The target was a bacterial DUF4177 domain-containing protein.

Target sequence: MERFQYSITRHPAESFQEVAYYCTEDGTCALEDVPVDQVTVLEEILNERGRAGWELIQVVFGKNGLLAFWKRPISP

Starting nanobody, numbered sequentially rather than by an antibody scheme: QLQLVESGGGLVQAGGSMRLSCAASGTSGLLRPGWHRQAPGKQRELVAKIVQDRTYYDDSVKGRFTISRDNTKNTVYLQMNSLKVEDTAVYYCAALSYLDGPQDYWGQGTQVTVSS

All structures and binding changes described here were computed, and none was measured.

## Round 1: position 97

Changing the binder's serine 97 to glycine sent predicted binding far below that of the starting design, which served as the reference. In CDR3, Ser97 had hydrogen-bonded to Glu48 on a target helix. The variant could not be placed reliably on the target, but losing the hydroxyl and loosening the loop were both plausible costs.

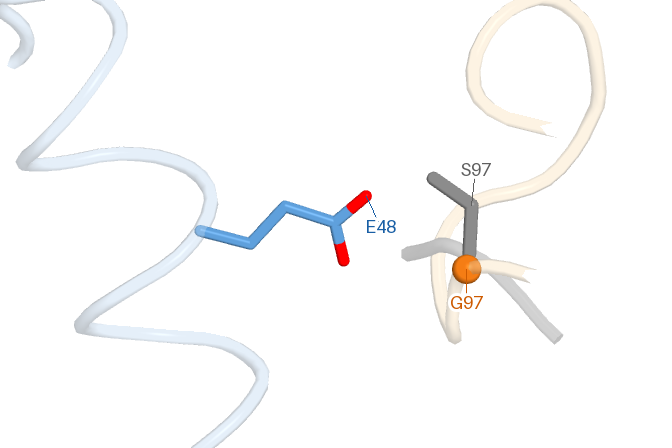
Serine 97 to glycine beside target Glu48, with the old side chain in gray, the new residue in orange and the target in blue. These views use one predicted model apiece and draw its polar contacts as dashes; the text counts only contacts that most of the models share.

## Round 2: position 52

The binder with glutamine 52 changed to asparagine was predicted to stick less well than the reference. Gln52, in CDR2, had rested against target Val36, Asp37 and Thr40 and hydrogen-bonded to the Asp37 backbone. No dependable structure emerged for the variant. Asparagine keeps the amide but is one carbon shorter, so it may have lacked the reach.

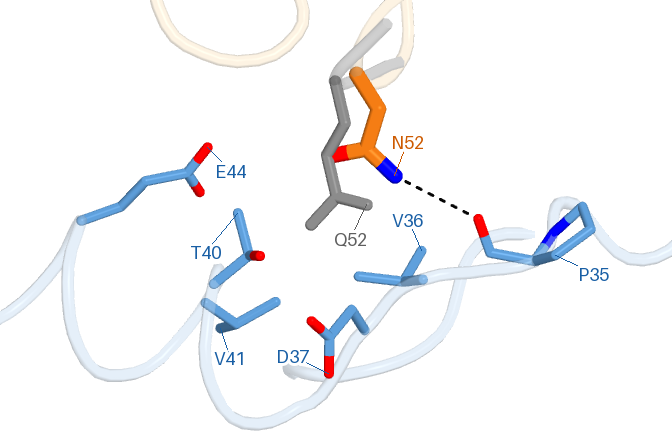
Glutamine 52 to asparagine, near target Val36, Asp37 and Thr40.

## Round 3: positions 31 and 102

When leucine 31 to histidine and proline 102 to isoleucine were introduced together, the modelled complex was about as tight as before. In CDR1, His31 kept leucine's contact with target Glu44 and added a hydrogen bond to target Glu48. In CDR3, Ile102 met target Ser15, where the proline had met target Pro12.

Elsewhere, binder Leu99 gained a backbone hydrogen bond to target Glu48 but stopped packing against target Arg49. Binder Ser28 lost its packing with Glu48, and binder Arg54 its hydrogen bond to the target's Pro35 backbone. Gains and losses may have cancelled, and neither replacement was kept.

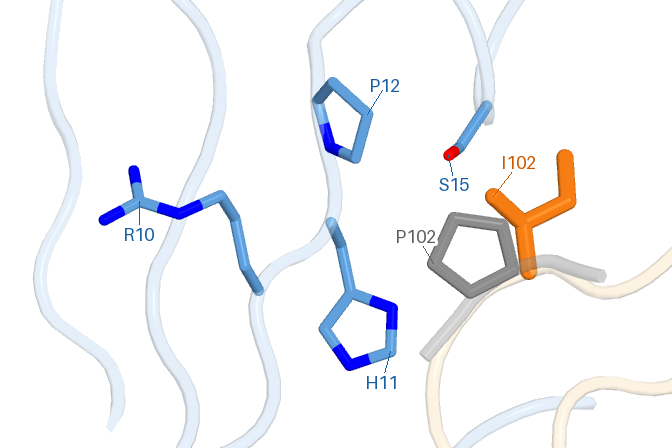
Proline 102 to isoleucine, with target Arg10, His11, Pro12 and Ser15.

## Round 4: positions 28 and 52

Given serine 28 to phenylalanine and glutamine 52 to glycine, the model expected greatly diminished binding. Ser28, in CDR1, had touched and hydrogen-bonded to target Glu48. The pair put a bulky ring there and removed the side chain that reached target Asp37. With no trustworthy structure and two simultaneous changes, this round could not apportion the damage.

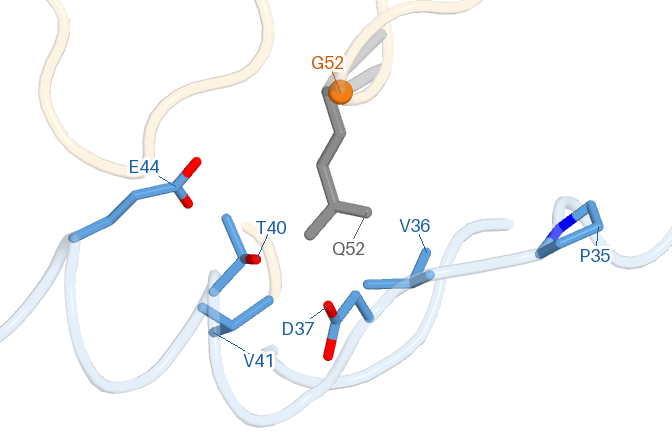
Glutamine 52 to glycine near target Val36, Asp37 and Thr40, with the variant laid onto the reference pose.

## Round 5: position 28

With serine 28 changed to threonine, predicted affinity stayed roughly put, and the reference was retained. Binder Thr28 still lay against target Glu48, although it no longer hydrogen-bonded to it. That suggested this particular bond contributed little, or that the extra methyl group made up for it.

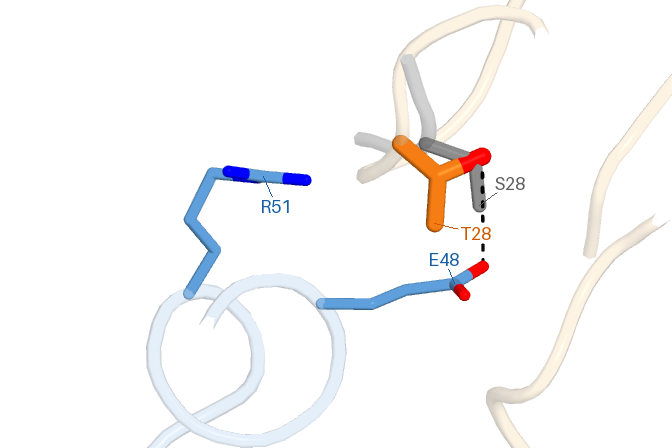
Serine 28 to threonine, beside target Glu48 and Arg51.

## Round 6: position 52

Applying glutamine 52 to glycine alone made computed binding drop steeply. This replacement was thus enough to produce a loss like that in round 4, leaving the phenylalanine's effect unknown. The variant's placement was uncertain, but glycine has no side chain to lay against target Val36, Asp37 and Thr40, and it may also have made CDR2 floppier.

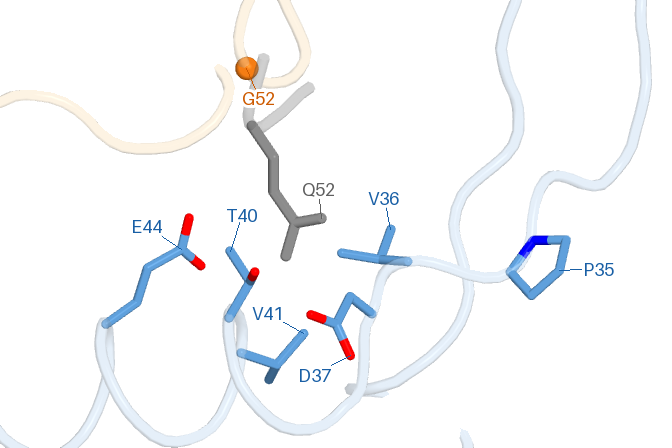
Glutamine 52 to glycine, with target Pro35, Val36, Asp37 and Thr40.

## Round 7: position 52

The binder bearing glutamine 52 to threonine held the target less well than the reference in the prediction, and no reliable binding geometry was found. Threonine can form hydrogen bonds, but it is short and branched. It probably could not span the gap to the target's Asp37 backbone, so polarity alone seemed insufficient.

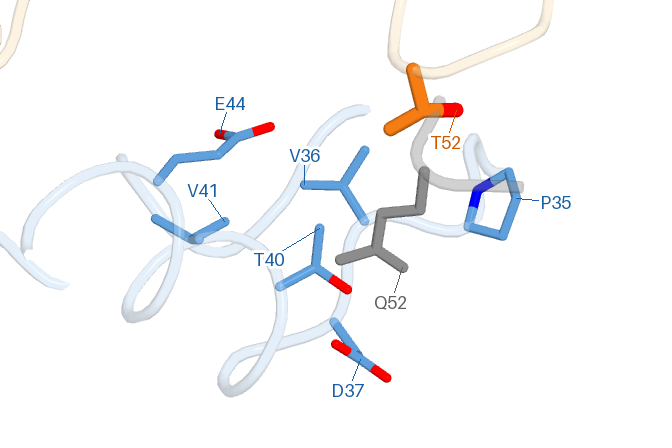
Glutamine 52 to threonine, near target Val36, Asp37 and Thr40.

## Round 8: positions 51 and 99

When valine 51 to tyrosine and leucine 99 to aspartate went in, the predicted complex was far weaker. Val51, in CDR2, had touched target Glu18 and Val34. Leu99, in CDR3, had lain along target Glu48 and Arg49, with its backbone hydrogen-bonded to the latter.

The new contacts could not be established. Tyrosine may have been too large, or aspartate may have traded useful packing for repulsion from Glu48, but neither was tested alone.

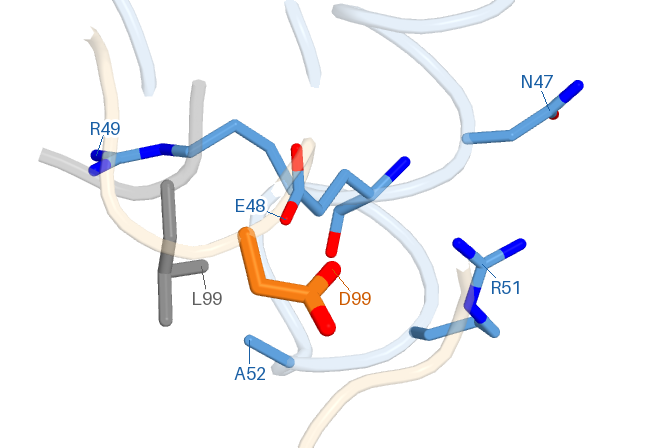
Leucine 99 to aspartate near target Glu48 and Arg49, with the variant superimposed on the reference pose.

## Round 9: positions 28 and 52

For serine 28 to threonine combined with glutamine 52 to alanine, the model expected reduced binding. It offered no convincing arrangement of the complex. Since the threonine had been about neutral alone, suspicion fell on the alanine, whose methyl group could not reproduce glutamine's hydrogen bond to target Asp37.

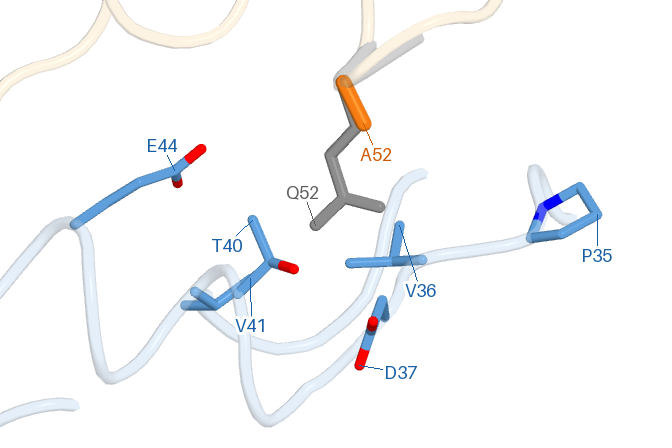
Glutamine 52 to alanine near target Val36, Asp37 and Thr40, with the variant overlaid on the reference pose.

## Round 10: positions 52 and 53

After glutamine 52 to alanine and aspartate 53 to serine, predicted affinity fell sharply. Binder Asp53 had made no consistent contact with the target, and the variant's pose was unresolved. Losing the Gln52 contacts was a likely contributor. Asp53 might have helped to shape CDR2, but the contacts did not explain why this pair fared worse than the previous one.

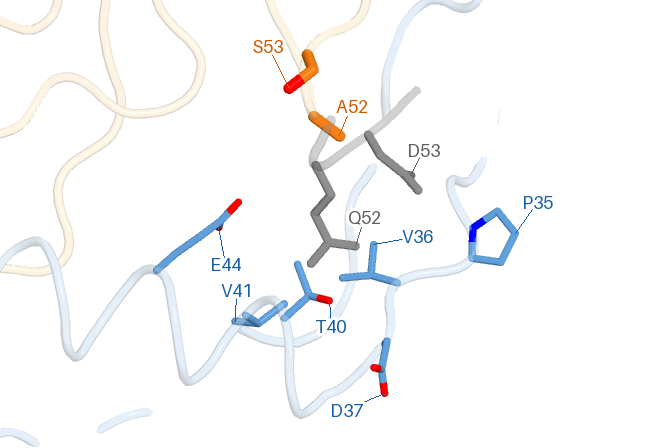
Glutamine 52 to alanine and aspartate 53 to serine, with target Val36, Asp37 and Thr40.

## Round 11: position 54

Changing arginine 54 to methionine left computed binding essentially flat, so the starting design remained the reference. Arg54, in CDR2, had leaned on target Pro35 and hydrogen-bonded to its backbone, whereas Met54 kept only the packing. The charge and the hydrogen bond therefore looked dispensable, as long as a sizeable side chain still covered the proline.

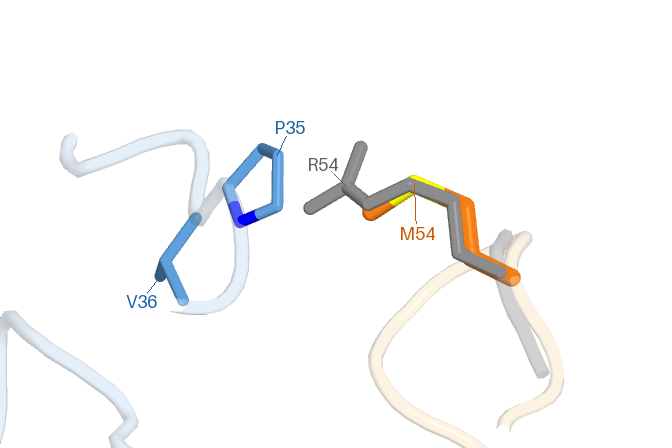
Arginine 54 to methionine, beside target Pro35 and Val36.

## Round 12: positions 31 and 32

The binder carrying leucine 31 to tyrosine and arginine 32 to histidine was predicted to stick better, and it became the new reference. Tyr31 preserved the packing against target Glu44 and added a hydrogen bond to target Arg51. Binder Arg32 had packed and formed a salt bridge with target Glu18, and had hydrogen-bonded to the target backbone at Ser15 and Gln17. His32 made only a hydrogen bond to Glu18.

Contacts around target Glu48 shifted too: binder Ser28 let go of it, while the backbones of binder Gly29 and Leu99 gained hydrogen bonds to it. A better fit along the helix may have outweighed the lost arginine contacts, though neither replacement could be credited separately.

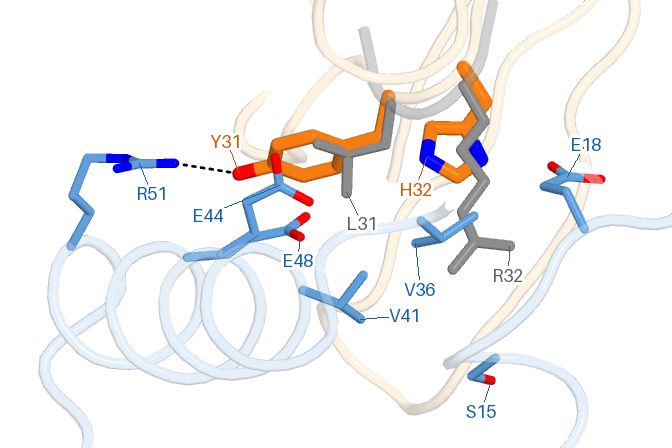
Leucine 31 to tyrosine and arginine 32 to histidine, with target Ser15, Glu18, Glu44, Glu48 and Arg51.

## Round 13: position 54

When arginine 54 to tryptophan was added, the modelled complex was tighter, and the replacement was carried forward. In the reference, binder Arg54 had touched only target Pro35, while Trp54 covered target Ala20, Val34 and Pro35. These form a nonpolar patch, and the broad indole ring probably buried more of it than arginine or methionine could.

Binder Thr27 also came to rest against target Arg51. Binder His32 lost its hydrogen bond to target Glu18, which suggested that bond was not essential.

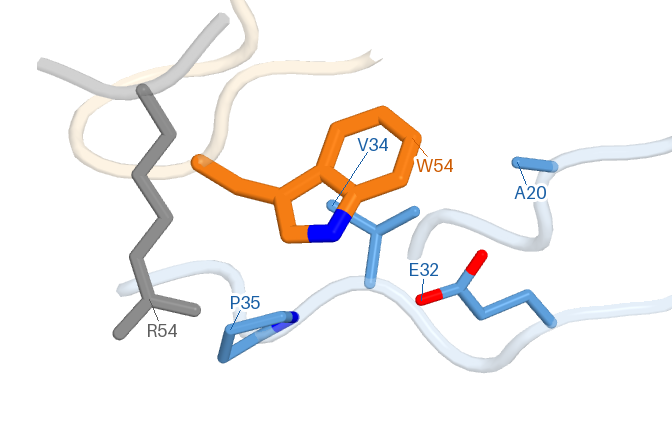
Arginine 54 to tryptophan, with target Ala20, Val34 and Pro35.

## Round 14: position 98

Given tyrosine 98 to tryptophan, the model expected improved binding, and this variant took over as the reference. Tyr98, in CDR3, had sat against target Val41, Glu44 and Ile45, with its backbone hydrogen-bonded to target Glu48. Trp98 retained all of that, reached target Ser15 and formed a hydrogen bond to Glu44. Indole seemed well suited to this mixed surface, offering a larger face to the nonpolar residues and an NH donor to the glutamate.

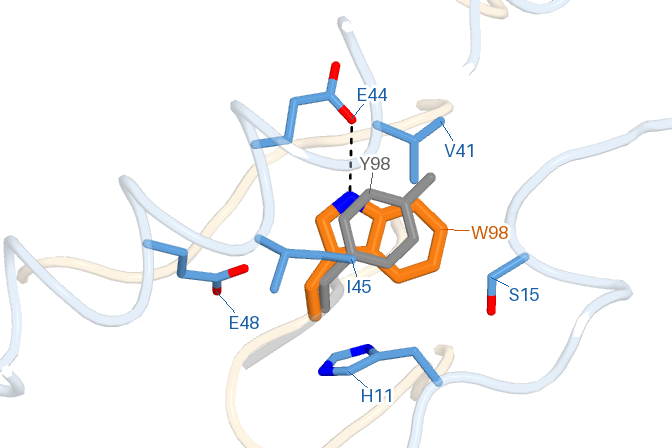
Tyrosine 98 to tryptophan, among target Ser15, Val41, Glu44, Ile45 and Glu48.

## Round 15: position 54

With tryptophan 54 changed to asparagine, predicted affinity decreased, so the tryptophan stayed. Binder Asn54 only grazed target Pro35 and made no contact with target Ala20 or Val34. The hydrogen bond from binder His32 to target Glu18 returned without making up the difference. This supported the idea that position 54 contributed mainly by covering nonpolar surface.

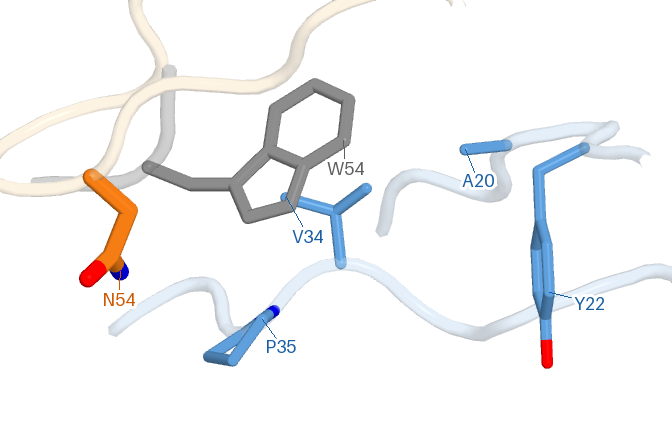
Tryptophan 54 to asparagine, with target Ala20, Tyr22, Val34 and Pro35.

## Round 16: position 52

Applying glutamine 52 to alanine on its own drove predicted binding far down, and the reference stood. Binder Ala52 made no lasting target contact, giving up the packing with Val36, Asp37 and Thr40 and the hydrogen bond to the Asp37 backbone. The salt bridge from binder Lys49 to target Glu18 also disappeared, as did the backbone hydrogen bond from binder Leu99 to target Glu48. Those wider losses suggested that Gln52 helped seat the whole binder.

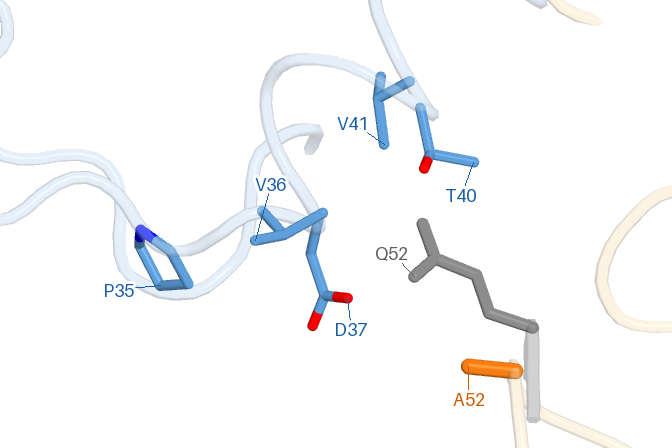
Glutamine 52 to alanine, beside target Val36, Asp37 and Thr40.

## What the predictions favored

The best design was the round 14 variant, predicted to bind far better than the start and modelled with a confident interface. It carried leucine 31 to tyrosine, arginine 32 to histidine, arginine 54 to tryptophan and tyrosine 98 to tryptophan.

Final sequence: QLQLVESGGGLVQAGGSMRLSCAASGTSGLYHPGWHRQAPGKQRELVAKIVQDWTYYDDSVKGRFTISRDNTKNTVYLQMNSLKVEDTAVYYCAALSWLDGPQDYWGQGTQVTVSS

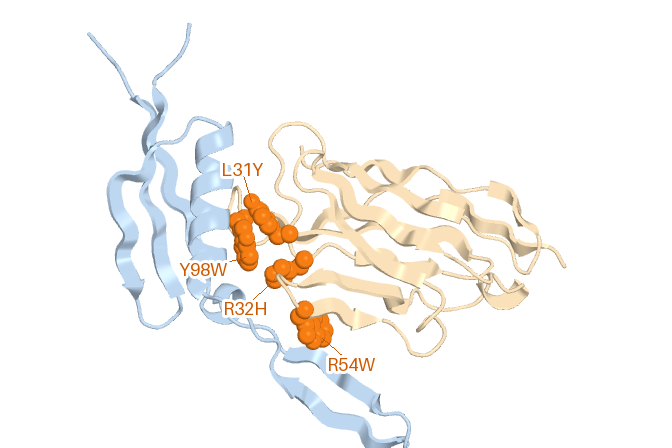
The whole final complex, with the target in pale blue, the binder in pale orange and side chains that differ from the start as orange spheres.

The predictions favored large aromatic side chains at two binder positions: Trp54 over the target's Ala20, Val34 and Pro35, and Trp98 against its Val41, Glu44 and Ile45. They also favored glutamine at binder position 52, apparently for an amide with enough reach to meet the target's Asp37 backbone. Binder Tyr31 and His32 were favored as a pair, although only the tyrosine kept steady contacts in the final model.

Target Glu48 was the polar hub, hydrogen-bonded by binder Ser97 and the backbones of Gly29, Trp98 and Leu99. Salt bridges from binder Lys49 to target Glu18 and from binder Asp100 to target Arg49 were also present, but were never tested directly.

The changes to avoid, on these predictions, were shortening binder Gln52, replacing Ser97 with glycine, putting a small polar residue at 54, and combining a bulky ring at 51 with an acid at 99.